Client: The target is an HTH LytTR-type domain-containing protein from Bacteroides, possibly just one domain of it. The site is a group of beta strands and their adjoining loops, and my binder is a 93-residue minibinder.

Target sequence: MKENSIKPYCYCGESESSLVDNAIFVYFGDEYRRVLLDEILWLEASGSYCVLCMENGAEITVSYPLDRIFNNDLPRGKFQRIHRSYAINVFKVTGFAGNYVHIGKKMLPVSESHKKNFLACFHKIYSKRALGK

Starting binder: GTHVYEVTLRKYSSGTVSAEFLANGKPHIVNAPPEDVLDAAALPDEQTVEIEVLSADMPVDEVADRIRRRFGTDALSRRFLRALARQLLRAAR

Predicted structure:
Amino acid sequence: MKENSIKPYCYCGESESSLVDNAIFVYFGDEYRRVLLDEILWLEASGSYCVLCMENGAEITVSYPLDRIFNNDLPRGKFQRIHRSYAINVFKVTGFAGNYVHIGKKMLPVSESHKKNFLACFHKIYSKRALGK
Amino acid sequence: GTHVYEVTLRKYSSGTVSAEFLANGKPHIVNAPPEDVLDAAALPDEQTVEIEVLSADMPVDEVADRIRRRFGTDALSRRFLRALARQLLRAAR
Repeated sequence: MKENSIKPYCYCGESESSLVDNAIFVYFGDEYRRVLLDEILWLEASGSYCVLCMENGAEITVSYPLDRIFNNDLPRGKFQRIHRSYAINVFKVTGFAGNYVHIGKKMLPVSESHKKNFLACFHKIYSKRALGK
Repeated sequence: GTHVYEVTLRKYSSGTVSAEFLANGKPHIVNAPPEDVLDAAALPDEQTVEIEVLSADMPVDEVADRIRRRFGTDALSRRFLRALARQLLRAAR
């Protein structure tokens, strides 16, 4: 049984935003199913599909390319492109160095062209040895 | 190495189809929006087949052809078959 409740909405002038801003709703089966943004580790390109790689190890595809999902369906400041094939949830990064990032149980490549923007997401305690790598 | 996956295809009243399989206990779900279901009437409500992936290096189109043959249908778009094939290949790595 669904619970009926009326929730306030917010209108921001030139753009509209949804009241539910911690999740996206992916249509499959006969319904929109909730996917919490904090449960997404990374997105991966799969041709014209995009794979949502979940914290619990599940993989859910959506039928739009990574660029489309990243630019249209995700909030600014939670996800960062690191590679032509990857966008990561910056709040789920557990470590990084040179040209890679640790997220969940995986190590993903960071391309040279994305490196500056990727590194800018994180406050780093300065280390002379690490900066040379 | 050779892997065998049990892939379940489900047809929904919305006109969508999903394919689902487990790899190392983790679900992989591939959705086909209505534009990827070329002939919904030709599909049963649910069908499970076994798909062999001989190595993670198989070409995507070879796996996609195997999927099509095992489901015995032309009702699914090539785009969807490739997406499912990519997931099977990812699981085989």

How do they meet?

Consultant: All structures and outcomes here are computed predictions, not measurements. Binder strand 3 pairs with the target strand carrying E59 and T61, helix 2 lies across target E44, S46 and Y49, and binder residues 12 to 14 meet the target loop around D30. Each step is compared with the parent sequence, the best design so far.

Client: Binder R86, in helix 2, rests on target S46 and hydrogen-bonds to its backbone. True or false: R86→Y boosts affinity.

Consultant: False; predicted affinity stays level, and the parent sequence stands. Y86 still touches target S46 and hydrogen-bonds to target E44, so arginine seems dispensable here.

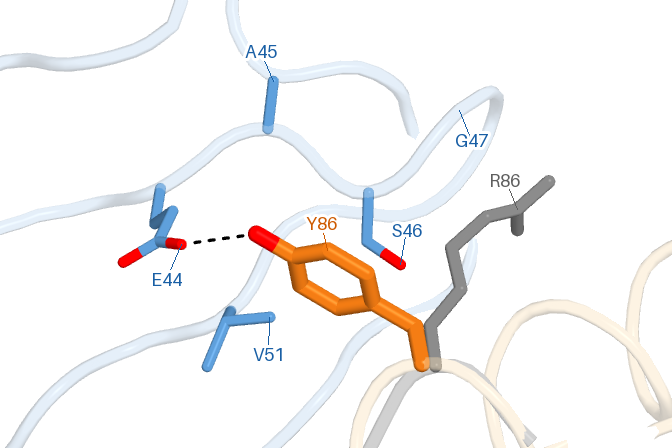
R86→Y near target E44, S46 and V51, with the old side chain gray, the new one orange and target residues blue. In every panel, a dashed line is a polar contact in that particular model; the text follows the consensus of the predictions, so the two can differ.

Client: Binder I29, in strand 3, makes backbone hydrogen bonds with target E59 and T61, while R90, in helix 2, forms salt bridges with target E44 and E59. Is it correct that I29→P with R90→W outperforms the parent sequence?

Consultant: No; it is predicted to underperform badly and is dropped. The variant cannot be placed reliably on the target. Proline lacks the amide hydrogen needed for strand pairing, and tryptophan cannot form salt bridges, so either could be responsible.

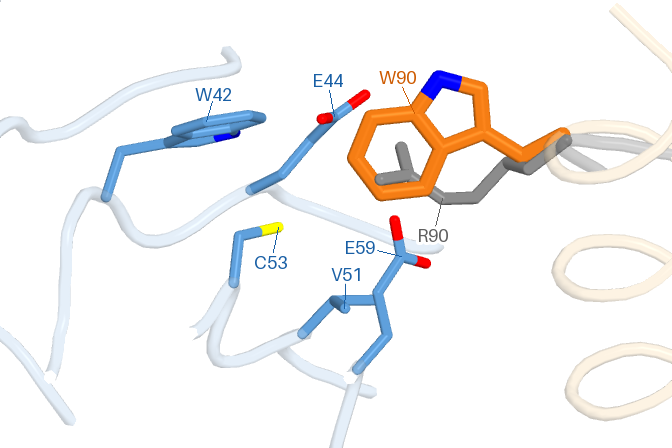
R90→W, overlaid on the parent's pose, near target W42, E44 and E59.

Client: Binder H28, in strand 3, lies against target E59. What happens with H28→N plus R90→A, which replaces that same bridging arginine?

Consultant: Predicted binding deteriorates sharply, so neither is kept. No dependable bound arrangement emerges. Losing the positive charge beside two glutamates is a plausible cause, though the changes are not separated.

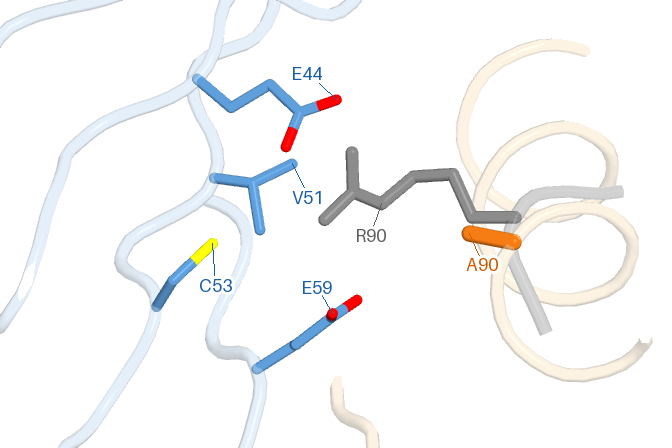
R90→A near target E44, V51, C53 and E59.

Client: Binder A32, in strand 3, grazes target Y49, and P34, in the following loop, has no lasting target contact. What is the net effect of A32→G with P34→K?

Consultant: A net gain in predicted binding, and both enter the parent sequence. Neither new residue holds a target contact, and binder Q87 stops touching target V51. The contacts don't explain the gain or show which change matters.

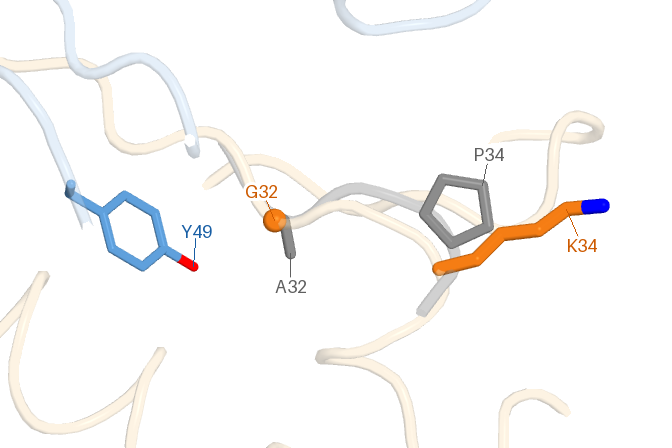
A32→G and P34→K with target Y49.

Client: Binder V30, in strand 3, sits against target T61. Is V30→S worse at binding than the parent sequence?

Consultant: Yes, far worse in the prediction, so valine stays. S30 only brushes target T61, and binder Q87 shifts its hydrogen bonding to target T61 and the E59 backbone. Valine's branched, nonpolar side chain probably both covers the threonine and favors the strand shape.

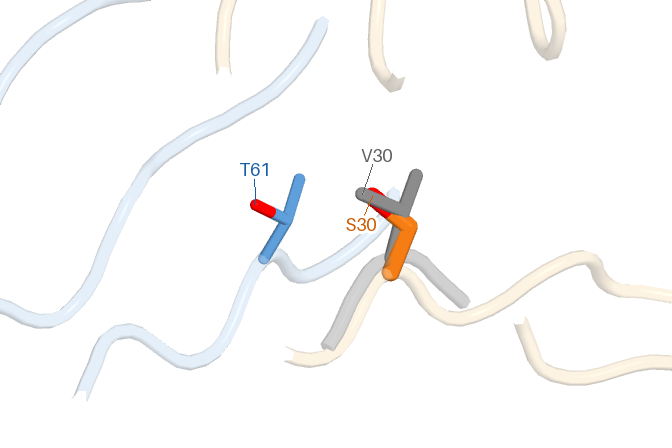
V30→S beside target T61.

Client: Binder Q87, in helix 2, hydrogen-bonds to target E59. Should I expect Q87→Y to leave binding intact, or change it?

Consultant: Expect a large turn for the worse; glutamine stays. With no trustworthy placement of the variant, I can only infer that the ring is too bulky where the helix meets the target's sheet.

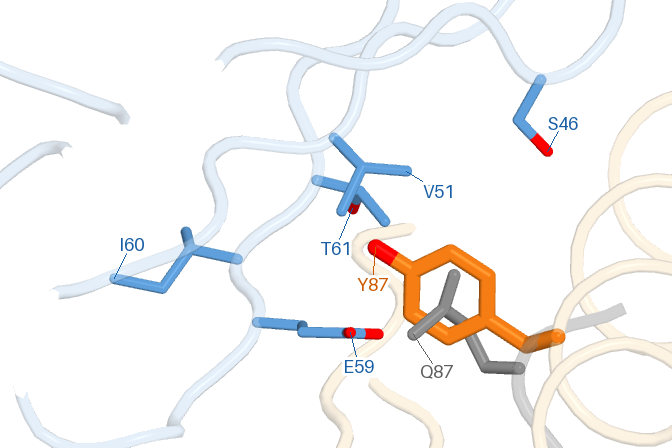
Q87→Y near target V51, E59 and T61.

Client: Binder R86 still leans on target S46. True or false: R86→E boosts affinity.

Consultant: False; computed affinity falls steeply, and the change is discarded. E86 hardly reaches target S46, although binder H28 gains a hydrogen bond to target E59. Since neutral tyrosine is tolerated, the likely trouble is a negative charge near the target's acidic patch, perhaps along with poorer packing.

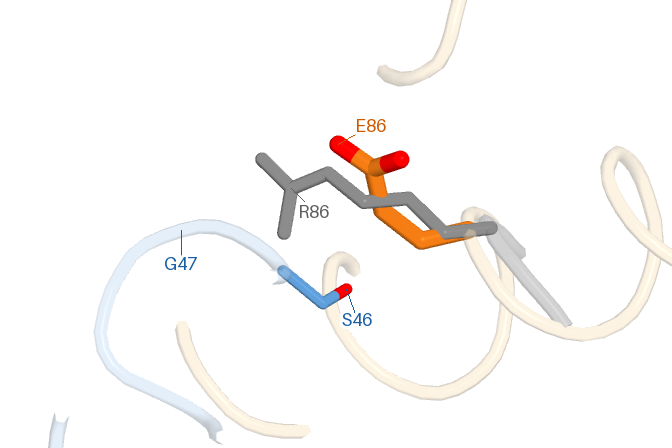
R86→E beside target S46 and G47.

Client: Binder Y12, in strand 1, covers target G29 and D30, and F80, in helix 2, skims target Y49. Does Y12→T with F80→L outperform the parent sequence?

Consultant: No; predicted performance is on par, and neither is adopted. T12 and L80 keep those contacts, while binder S14 loses hydrogen bonds to target G29 and D30. Neither aromatic ring appears essential.

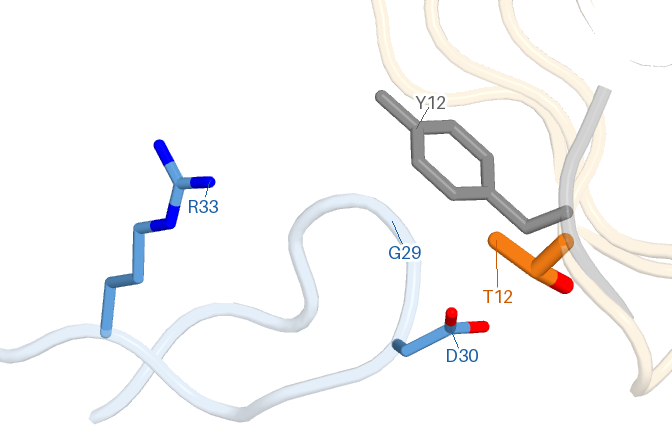
Y12→T near target G29, D30 and R33.

Client: Binder I29 pairs its backbone with target E59 and T61, and V30 rests on that threonine. What happens to binding with I29→L and V30→A?

Consultant: It is predicted to deteriorate greatly, so both are set aside. L29 keeps the pairing and touches target F28, but A30 makes only glancing contact with target F28 and T61. Binder H28 and N31 gain hydrogen bonds, while S13 and S14 each lose one to target D30. The serine result makes shrinking V30 the likelier cause, without clearing leucine.

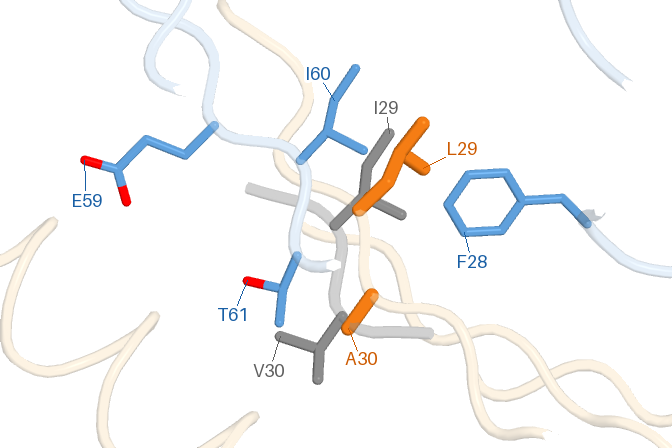
I29→L and V30→A near target F28, E59 and T61.

Client: Binder N31, in strand 3, contacts target F28 and hydrogen-bonds to the backbone of target T61. What is the net effect of N31→R?

Consultant: A large net loss in modelled binding, so the parent sequence holds. R31 reaches target V26 and the Y27 backbone, and its own backbone bonds to target Y49 and T61. The contact with target F28 goes, as do hydrogen bonds from binder S13 and S14 to target D30. A long, charged side chain probably suits this largely nonpolar spot poorly.

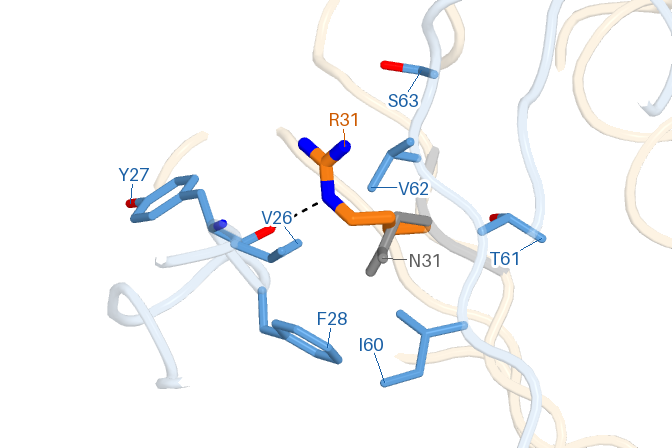
N31→R among target V26, Y27, F28 and T61.

Client: Binder H28 lies against target E59. Is H28→R worse at binding than the parent sequence?

Consultant: No, it is predicted to be better, and it is carried forward. R28 keeps the contact and adds a salt bridge to target E59. Histidine is mostly uncharged at neutral pH, so arginine's dependable charge likely explains the gain.

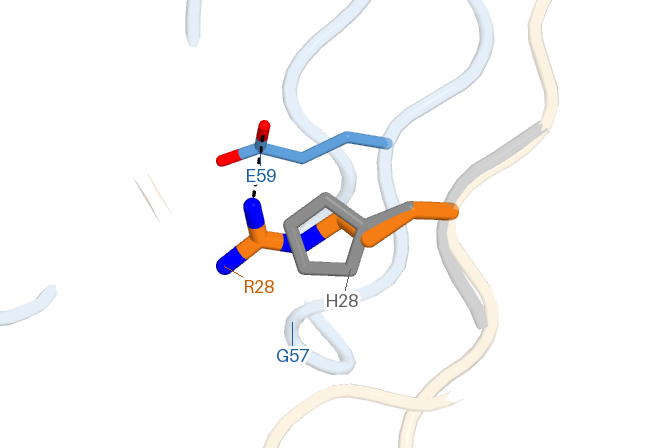
H28→R near target G57 and E59.

Client: Binder N31 touches target F28 and bonds to the target T61 backbone through both its side chain and its backbone. Should I expect N31→L to leave binding intact, or change it?

Consultant: Change it for the better, by prediction, and it joins the parent sequence. L31 gives up the side-chain hydrogen bond but keeps the backbone pairing and the contact with target F28. Leucine probably better matches the nonpolar surroundings of target V26, F28, I60 and V62.

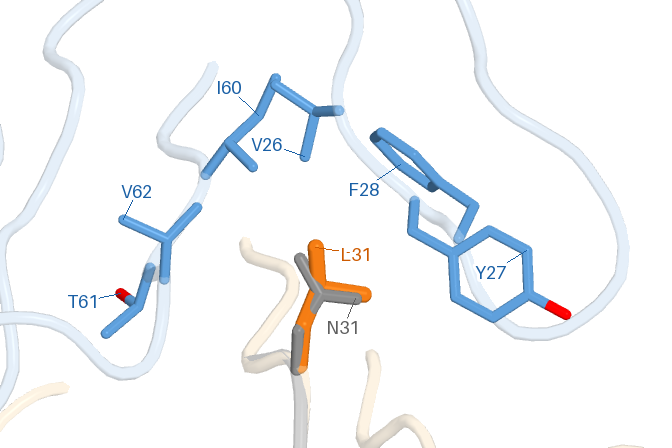
N31→L among target V26, F28, I60 and V62.

Client: Binder L31 now meets target F28 and pairs with target T61. True or false: L31→P boosts affinity.

Consultant: False; predicted affinity drops a long way, and leucine remains. P31 touches target T61 but loses both the backbone bond and the contact with target F28, while binder S13 and S14 regain bonds to target D30. Proline likely interrupts the strand pairing.

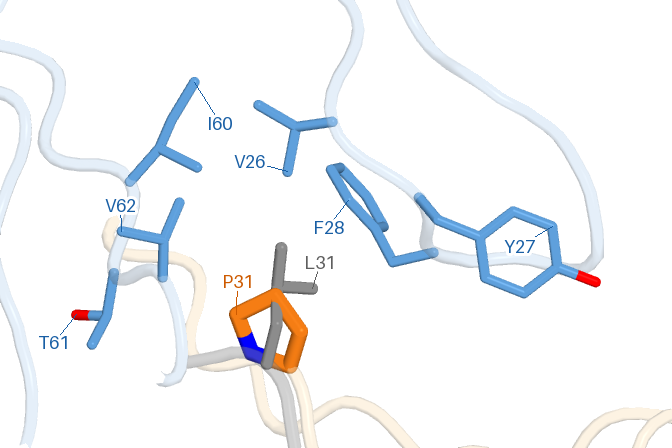
L31→P near target F28, I60 and T61.

Client: In helix 2, binder A83 sits on target Y49, and R90 bridges target E44 and E59. Is it correct that A83→M with R90→E outperforms the parent sequence?

Consultant: No; it underperforms by a wide predicted margin and is not kept. M83 spreads over target S46, Y49 and T61, but E90 has no stable target contact. Binder R79, R86 and Q87 also lose their existing hydrogen bonds, though R79 finds target S63. Repulsion between glutamates is a likely cause, and methionine may add crowding.

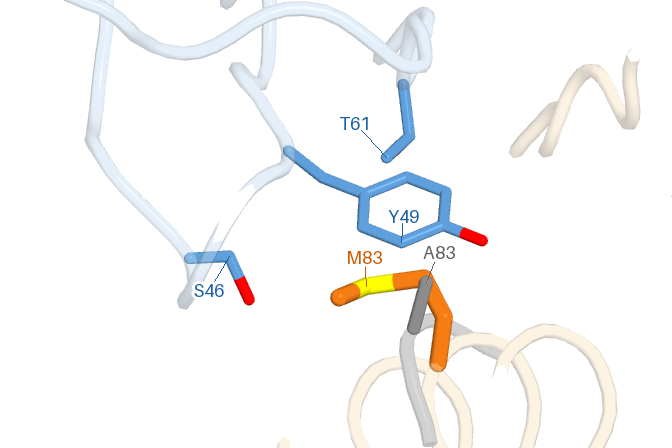
A83→M near target S46, Y49 and T61.

Client: Binder R79, in helix 2, hydrogen-bonds to target S48 and lies on target Y49. What happens with R79→K plus R90→F, at the arginine bridging the two glutamates?

Consultant: Predicted binding deteriorates, though less severely than in the previous step, and both arginines stay. K79 keeps target Y49 but loses the hydrogen bond, and F90 touches target E59 with no salt bridges. Either loss could matter, and a new bond from binder Q87 to target S46 apparently does not compensate.

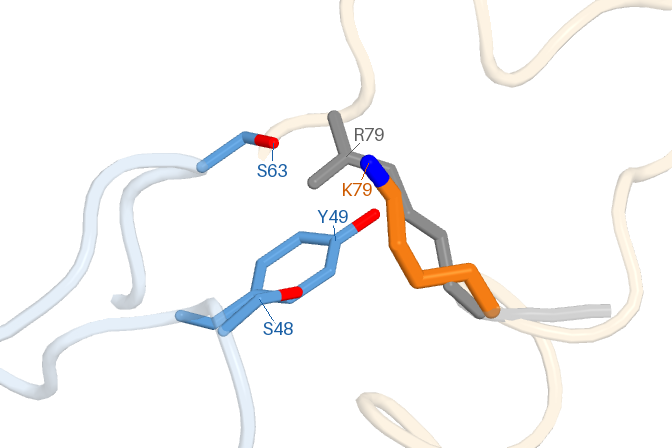
R79→K near target S48, Y49 and S63.

Client: Binder K26, in strand 3, touches target N56 and G57 and hydrogen-bonds to the N56 backbone. What is the net effect of K26→I?

Consultant: No net effect is predicted, so lysine is retained. I26 lies against target G57 and A58 without that bond, and binder I29, R79 and F80 pick up contacts. The gains and losses may cancel.

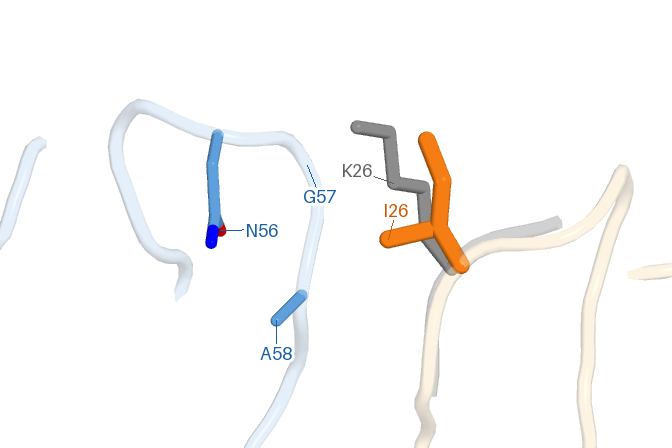
K26→I beside target N56, G57 and A58.

Client: Binder Y12 rests on target G29 and D30. Is Y12→F worse at binding than the parent sequence?

Consultant: No, they are predicted to be comparable, and tyrosine stays. F12 keeps both contacts and adds target F28. Together with the threonine variant, this suggests a permissive position.

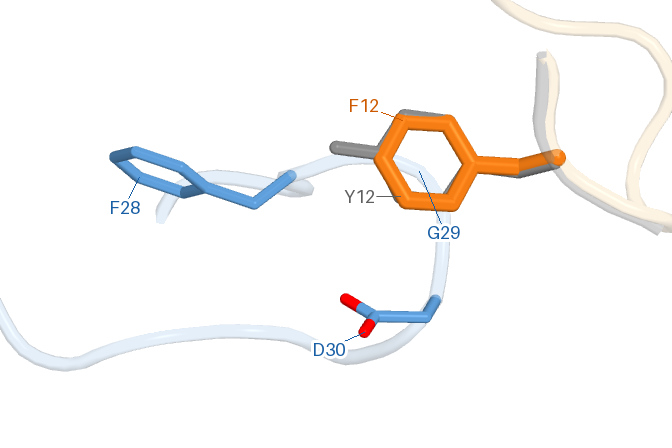
Y12→F near target F28, G29 and D30.

Client: Which design is best overall?

Consultant: The one carrying A32→G, P34→K, H28→R and N31→L, which is predicted to bind far better than the start.

Final binder: GTHVYEVTLRKYSSGTVSAEFLANGKPRIVLGPKEDVLDAAALPDEQTVEIEVLSADMPVDEVADRIRRRFGTDALSRRFLRALARQLLRAAR

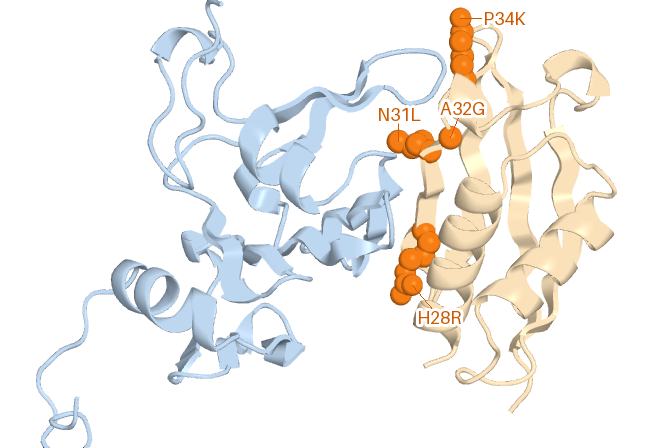
The final complex, with the target pale blue, the binder pale orange and side chains that differ from the start as orange spheres.

Client: What does this target want from a binder?

Consultant: The predictions favor an unbroken strand whose backbone, at binder positions 27, 29 and 31, pairs with target E59 and T61. Along it, they prefer valine at 30 against target T61 and nonpolar leucine at 31 against target F28.

They also favor positive charge facing target E44 and E59. The case for binder R28 is direct, while that for R90 rests on paired changes, all unfavorable. The best design also keeps binder Q87 bonded to target E59, and R79 and a small A83 on target Y49. Binder G32 and K34 help as a pair for unclear reasons, and positions 12, 26 and 80 allow some variation.

On the binder, the predictions argue against proline or arginine at 31, a smaller residue at 30, tyrosine at 87 and glutamate at 86. Less directly, they also warn against proline at 29 and giving up the positive charge at 90.